Binder design against a DUF3293 domain from Elstera

The target was a DUF3293 domain-containing protein from Elstera, possibly one domain of a longer chain. The binder was an 82-residue helical miniprotein.

Target sequence: MLPPLPDPLRDAWSATRYMFAARGALYEARVGQISPAISRFLTEQSVEAGVFLSAFNPGLPAPGDAMTEMYPQLTPTENAARLEMLWGELGQRGGRWFPHVGLPDDPAWPPEEGAFILEDANTDILGLARHLRQRAYTRIVRNQPAILELVPLAQE

Starting binder: DIDKIFEEVYEKFEEEIDKSDNPEEVILDFLEILHQLLKKLDDDDDDDDDDDRVKLRLFYLQFLRYALELFGSDFAKRFLRR

Modelled complex:
Amino acid sequence: MLPPLPDPLRDAWSATRYMFAARGALYEARVGQISPAISRFLTEQSVEAGVFLSAFNPGLPAPGDAMTEMYPQLTPTENAARLEMLWGELGQRGGRWFPHVGLPDDPAWPPEEGAFILEDANTDILGLARHLRQRAYTRIVRNQPAILELVPLAQE
Amino acid sequence: DIDKIFEEVYEKFEEEIDKSDNPEEVILDFLEILHQLLKKLDDDDDDDDDDDRVKLRLFYLQFLRYALELFGSDFAKRFLRR
């Protein structure tokens, strides 16, 4: 059973600018707000939704590591390796995705890098987030406020 | 307007890629220029404009993604670990 999301993390992730770049244009979203620019982009791409997924700093412990604290702070080198892993996985799976940076309003929280991933019929966001051991990601549904979604435990 | 500048630079980049017999060289030139600009911003220690630094980083990552798609992960790995 996962413990509840700590308030400081929920606050930081909810007070973050989620940005991606496509064809030289920059796009931005915030949890709880509608982004008209991203909604138009999704419409142009013929999809209903996309997801901001960080590669940095996993929230979940490694499998079999019952005594490891959640939310380890990784070094810049470790986080760069995780970005390489995410982008490599996305390249192998195909589909459409774009580079992403999340910038928290509170400077005590450093920026994180990842991908904005379009949800096509074969896109498995939940599986990818679990593979990266991320606790949450931010979903943009066309013309709806952005939502911070928690990743549930995988069950047999 | 930095957002407009990025759009114009990207359009020029796509034109240069389409025209080039050696698109790897075009991408390497752009990545190196952007990498040096990012290093200069990091060294400047200016607290006033974290927004421009993040936007430039995101713009740089866009070219890195392009390189990954054109030339595969071995090419792009040289820049992701920097």

The site spanned the target's strands around M19 and V101, a helix bearing E84 and W87, and neighbouring loops. The binder's third helix lay across it, flanked by its first helix and its C-terminal end. All structures and binding effects here were computed, not measured.

Trial 1. F6Y+Y10T+L80R+R81H changed both flanks. Binder F6 had touched target L26, Y10 target R23 and G24, and L80 target L83, E84 and W87, while R81 had paired with target E84. For this variant, predicted affinity declined sharply. None of the new residues held a steady contact, suggesting that the more polar flanks no longer steadied the binder.

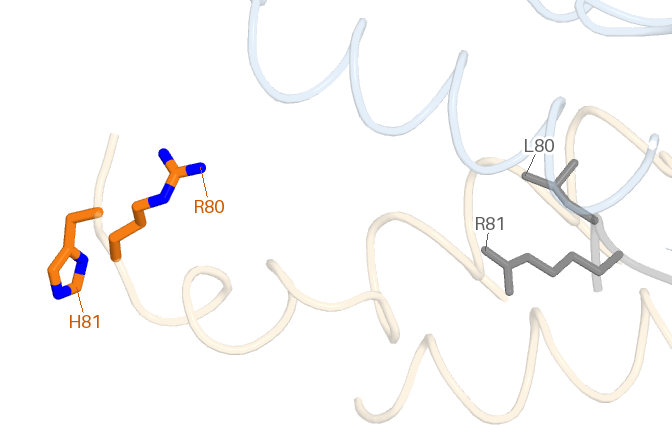
L80R+R81H with the old binder laid onto the new pose, old side chains gray and new ones orange; target residues, blue in these close-ups, are too distant to be drawn. Here and below, any dashes link polar atoms that lie close in one sampled model; the description keeps to bonds found in a majority of the models.

Trial 2. V54F+K55W+L58Y+L61K altered the third helix. V54 had touched target M19, V101 and L103, K55 target L26, and L61 target W87, P99 and E113. L58 had nestled among target M19, F20, A21, L26 and P99 to V101. The predicted effect on binding was strongly negative. No reliable pose emerged, perhaps because three large rings could not fit against the strands.

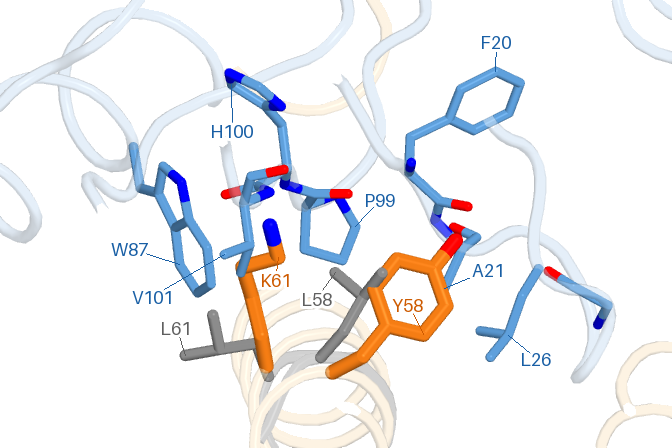
L58Y+L61K laid onto the earlier pose, with target F20, A21, L26, W87 and P99.

Trial 3. Y10D+L58D+Q62S+L64I replaced Y10 by the target's R23 loop, the central L58, and L64 on target W87. Q62 had hydrogen-bonded to the backbone of target R23 and G24. With these swaps, binding was predicted to be much poorer. The binder's placement was uncertain, but burying an aspartate in a nonpolar hollow was a plausible cost.

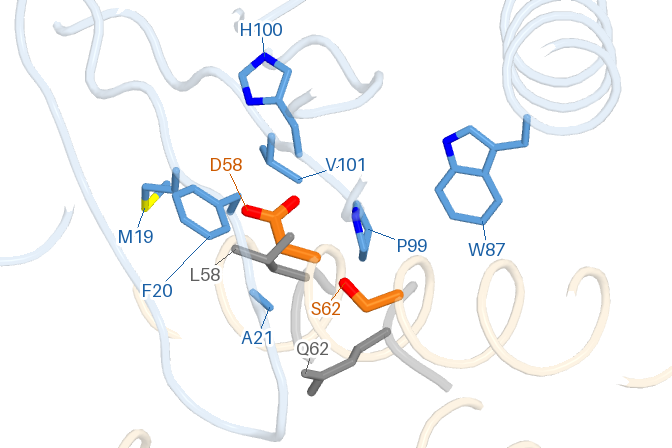
L58D+Q62S laid onto the earlier pose, with target M19, F20, A21, P99 and V101.

Trial 4. R57P+Q62R+L80F+R81Q replaced the arginines paired with target E113 and E84, along with Q62 at the target's R23 loop and L80 on its helix. The variant's predicted affinity fell steeply, and no dependable pose was found. Proline may have disrupted the binder's main helix, in addition to the loss of both acid-pairing arginines.

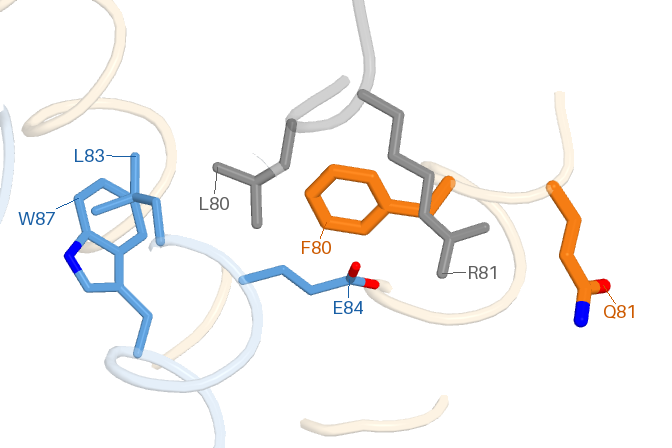
L80F+R81Q laid onto the earlier pose, with target L83, E84 and W87.

Trial 5. In V9F+L61F+L68K+R81K, V9 had made no steady contact, L61 and L68 had shared target W87, and R81 had paired with target E84. The computed effect on binding was negative. F61 retained target W87 and P99 but lost E113, and neither lysine engaged the target. Losing L68's nonpolar cover of target W87 and W97 may have contributed.

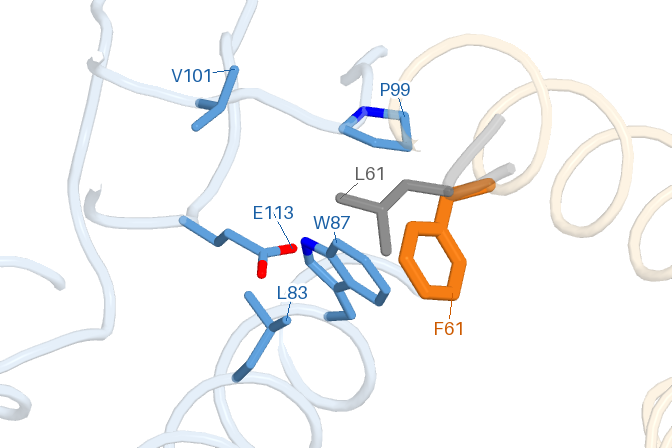
L61F with target L83, W87, P99, V101 and E113.

Trial 6. E7Q+L61K+L68I+K77P changed E7 on target A25, the same two leucines on target W87, and K77, which had formed a salt bridge with target E84. With these swaps, binding was expected to be comparable, and they were not kept. K61 lay along target W87 and P99 and paired with E113, while binder R57 lost that pairing. Lysine's long stem and charged tip seemed to suit this nonpolar patch bordered by an acid.

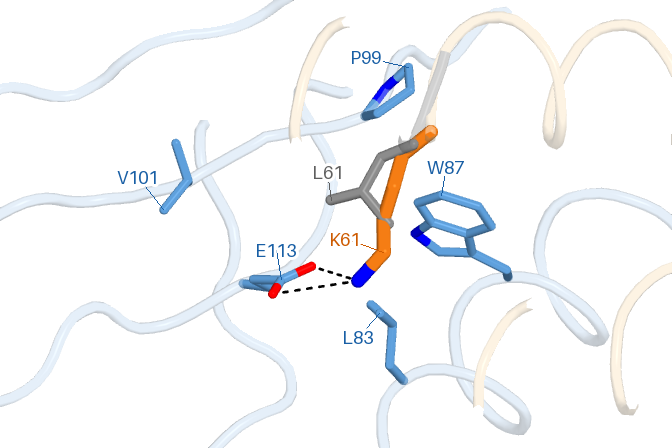
L61K with target L83, W87, P99, V101 and E113.

Trial 7. E7K+Y10W+L41V+L68H replaced E7 and Y10 along the target's R23 to A25 stretch, L68 on target W87 and W97, and L41, which had no steady contact. The variant's predicted affinity held steady, so the starting binder remained the best design so far. W10 preserved the tyrosine's contacts and H68 still reached target W87, suggesting that both positions tolerated these rings.

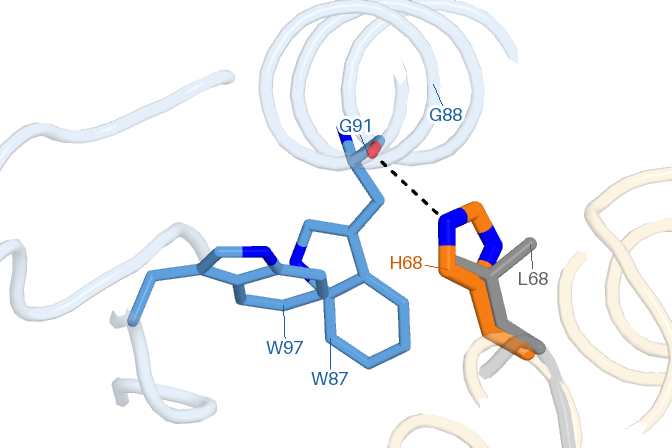
L68H with target W87, G88, G91 and W97.

Trial 8. Y10E+R57E+Q62S+L80I changed Y10 and Q62 at the target's R23 loop, R57 opposite target E113, and L80 on the target's helix. The modelled effect on binding was strongly negative. The pose was unresolved, but E57 would probably have repelled target E113, and position 10 had again lost its ring.

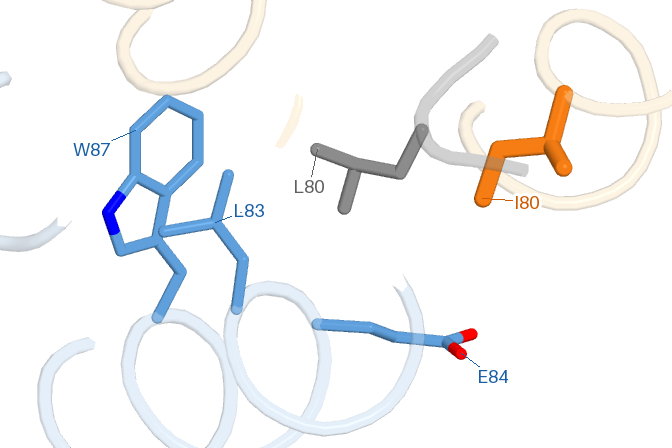
L80I laid onto the earlier pose, with target L83, E84 and W87.

Trial 9. Y10W+D50R+R65A+L80I revisited Y10 and L80 on the flanks. D50 had made no steady contact, and R65 had covered target W87, W97 and P99, hydrogen-bonding to the W97 backbone. With these swaps, binding was predicted to be better, and all four were carried forward. R50 reached target L103, P107 and the P104 backbone, while A65 kept the packing without the hydrogen bond. W10 held its contacts, and I80 lay on target A80 and E84. The wider reach of R50 was a plausible source of the gain, though it was not tested alone.

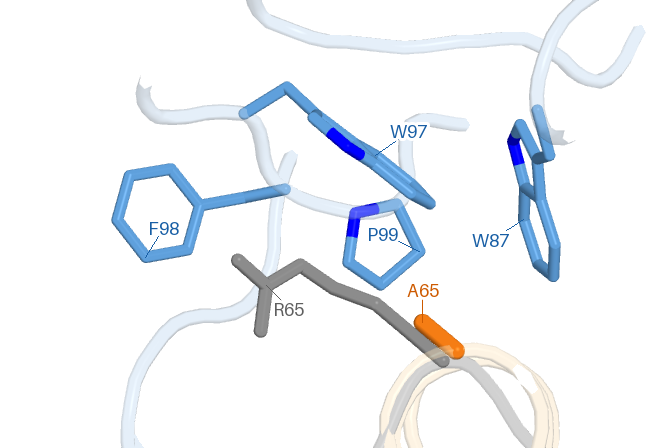
R65A with target W87, W97, F98 and P99.

Trial 10. In D51K+Q62W+L64F+R81P, D51 had paired with target R17 and R81 with target E84, while Q62 had bonded to the target's R23 loop and L64 had touched target W87. Predicted affinity dropped far below that of the best design so far. K51 put a positive charge beside target R17, W62 lost the loop bonds, and P81 left the interface, though F64 stayed on target W87. Turning a salt bridge into repulsion probably contributed.

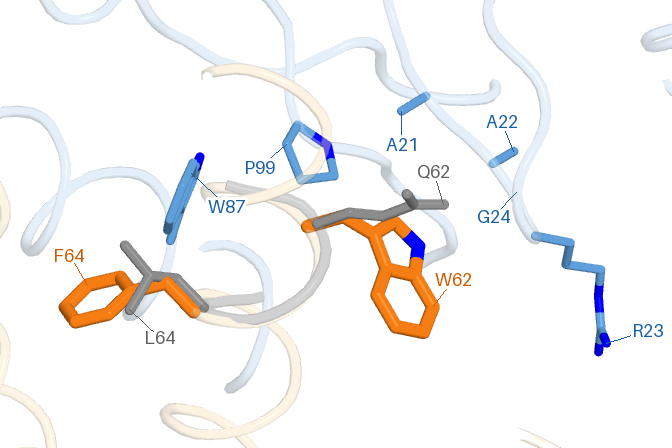
Q62W+L64F with target A21, R23, G24, W87 and P99.

Trial 11. L61F+R81F replaced the leucine on target W87 and E113 and the arginine paired with target E84. The predicted effect on binding was negative. F61 added contacts with target L83, P99 and V101, but binder A65 lost target W87, and F81 touched only target A80. The larger ring may have crowded its neighbours, although the missing salt bridge could also have mattered.

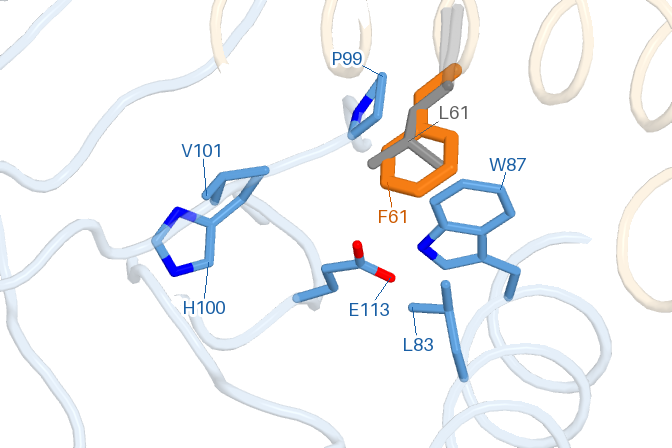
L61F with target L83, W87, P99, V101 and E113.

Trial 12. D3E+Q62M+A65V+R81A changed D3, which had grazed target G24 and L26, Q62 at the target's R23 loop, A65 on target W87, W97 and P99, and R81 opposite target E84. With these swaps, binding was expected to be comparable, and none was retained. E3 reached target L26, M62 lay along target A21 to G24, and V65 kept the alanine's contacts. The hydrogen bonds of Q62 and the salt bridge of R81 thus appeared dispensable in this combination.

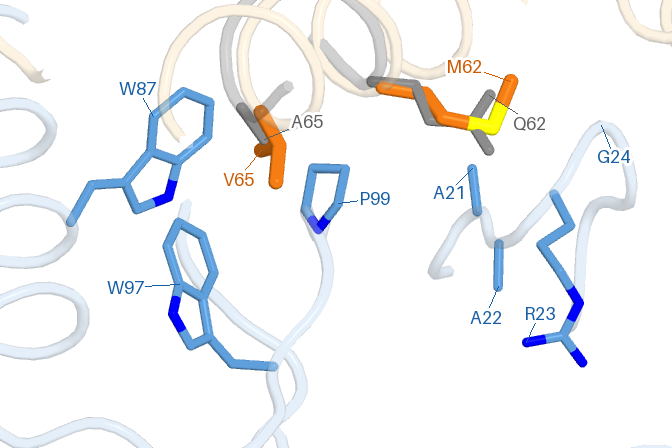
Q62M+A65V with target A21, R23, G24, W87, W97 and P99.

Trial 13. L58I+S73L replaced the leucine in the target's central hollow and a serine that had only brushed target E84. For this variant, predicted affinity declined. The binder shifted: I58 touched only target M19, L26 and L103, L73 reached target W87 and W97, and the first helix lost contacts. Isoleucine's branch near the backbone may have fitted poorly, or L73 may have pulled the binder aside.

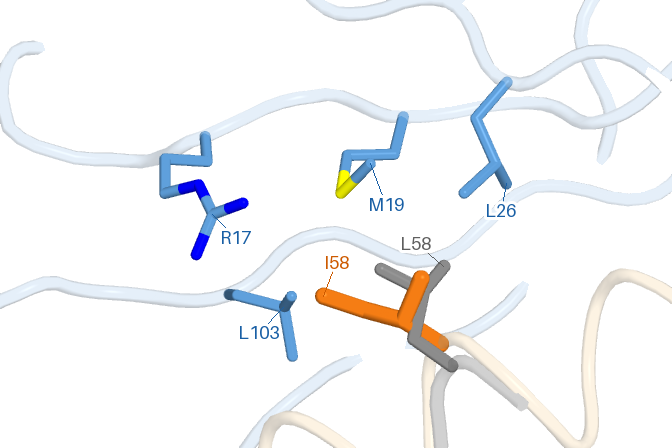
L58I with the old binder laid onto the new pose, showing target R17, M19, L26 and L103.

Trial 14. In E14W+L58V+L61Y+K77H, E14 had paired with target R23, L58 had filled the hollow, L61 had touched target W87 and E113, and K77 had rested on target E84. The computed effect on binding was negative. Y61 and H77 hydrogen-bonded to target E113 and E84 respectively, but W14 made no steady contact and V58 lost target P99 and H100. Valine was probably too short for the hollow.

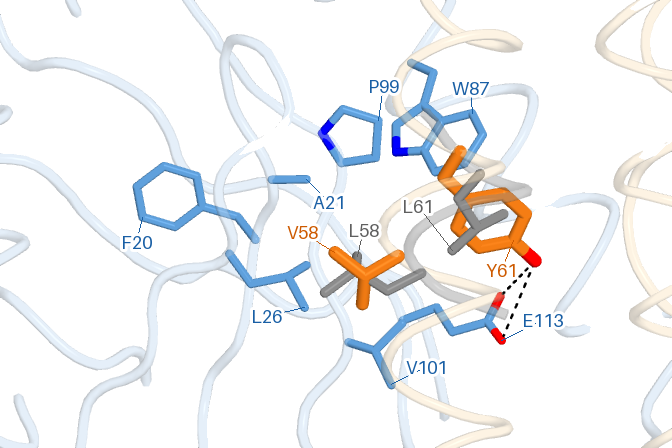
L58V+L61Y with target F20, A21, L26, W87, P99 and E113.

Trial 15. F6E+R50F+D51E+L61K changed F6 on target L26, R50 at the target's P104 loop, D51 opposite target R17, and L61 on target W87 and E113. With these swaps, binding was predicted to be poorer. E51 kept its salt bridge and K61 again took over target E113 from binder R57. E6 only skimmed the target and F50 retained just target L103, so these two losses seemed the likelier causes.

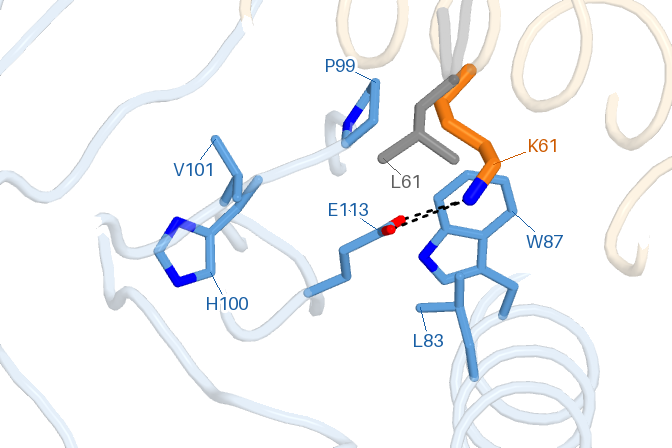
L61K with target L83, W87, P99, V101 and E113.

Trial 16. L68Y+K77H+I80V+R81N replaced L68 on target W87 and three residues gathered around target E84. The variant's predicted affinity declined. Y68 touched target W87 and G88, but H77 and N81 made only glancing contacts and V80 none that lasted. The shorter side chains apparently loosened the hold on the target's helix.

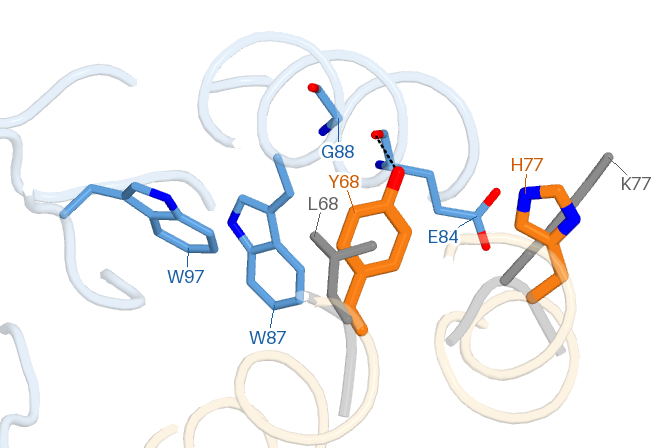
L68Y+K77H with target E84, W87, G88 and W97.

Trial 17. E7K+D51E+Q62A+L64I changed E7 on target A25, D51 opposite target R17, Q62 at the target's R23 loop, and L64 on target W87. The predicted effect on binding was positive, and all four swaps were carried forward. E51 added packing to its salt bridge with target R17, I64 stayed on target W87, and binder R57 packed against target E113. K7 and A62 made only faint contacts. Glutamate's longer reach may have helped, or alanine may have stabilized the helix, but no swap was isolated.

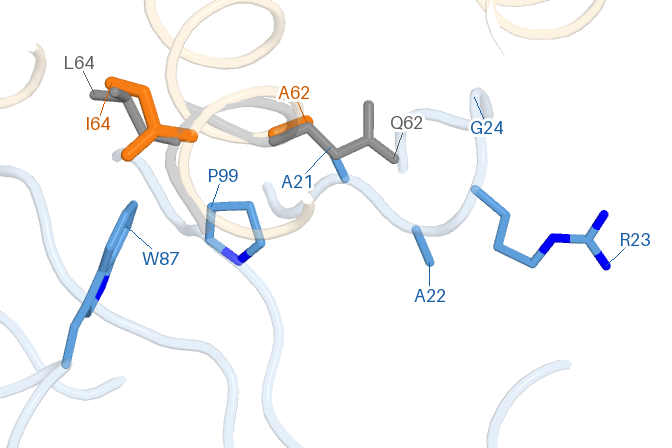
Q62A+L64I with target A21, R23, G24, W87 and P99.

Trial 18. L28V+A67G changed two binder residues that had no steady contact with the target. With these swaps, binding was predicted to be better, and both were kept. Neither new residue engaged the target, though binder R81 gained a contact with target A80. The contacts did not explain the improvement.

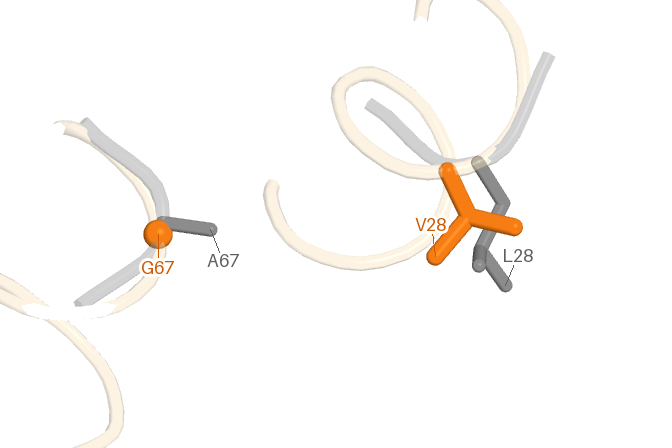
L28V+A67G, with no target residue near enough to be drawn.

The best design overall came from trial 18 and carried E7K+Y10W+L28V+D50R+D51E+Q62A+L64I+R65A+A67G+L80I. Its modelled interface was confident, and it was predicted to bind far better than the starting binder.

Final binder: DIDKIFKEVWEKFEEEIDKSDNPEEVIVDFLEILHQLLKKLDDDDDDDDREDRVKLRLFYLAFIAYGLELFGSDFAKRFIRR

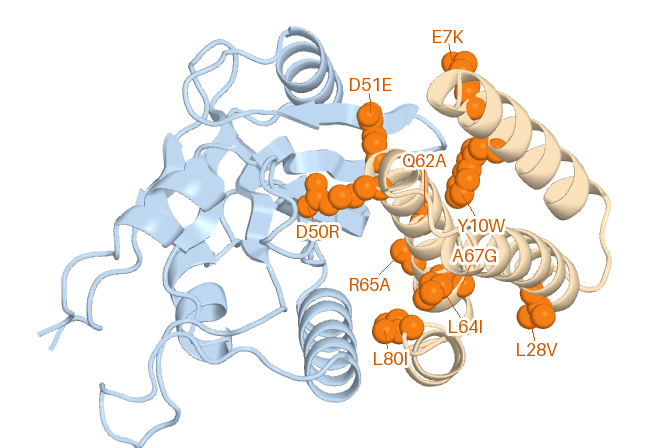
The final complex, with the target pale blue, the binder pale orange and the side chains that differ from the start as orange spheres.

The predictions favored a mostly nonpolar third helix centred on binder L58, in the hollow formed by target M19, F20, A21, L26 and P99 to V101. Every variant that replaced this leucine fared worse, although always alongside other swaps. Binder V54 covered target V101 and L103, while L61, I64, A65 and L68 surrounded target W87. Lysine could be tolerated at binder position 61, and alanine sufficed at 62 and 65.

Around that core, the predictions favored binder R50 reaching the target's P104 loop, an acid at 51 facing target R17, and a positive charge facing target E113, normally R57. On the flanks they favored aromatic residues at binder positions 6 and 10 against target L26, R23 and G24, and isoleucine or leucine at 80 against the target's helix. Binder K77 and R81 stayed beside target E84, though each could be replaced in some combination. The predictions argued against rings at binder position 61, small or acidic residues at 10, proline at 57, and charge reversals opposite target R17 or E113.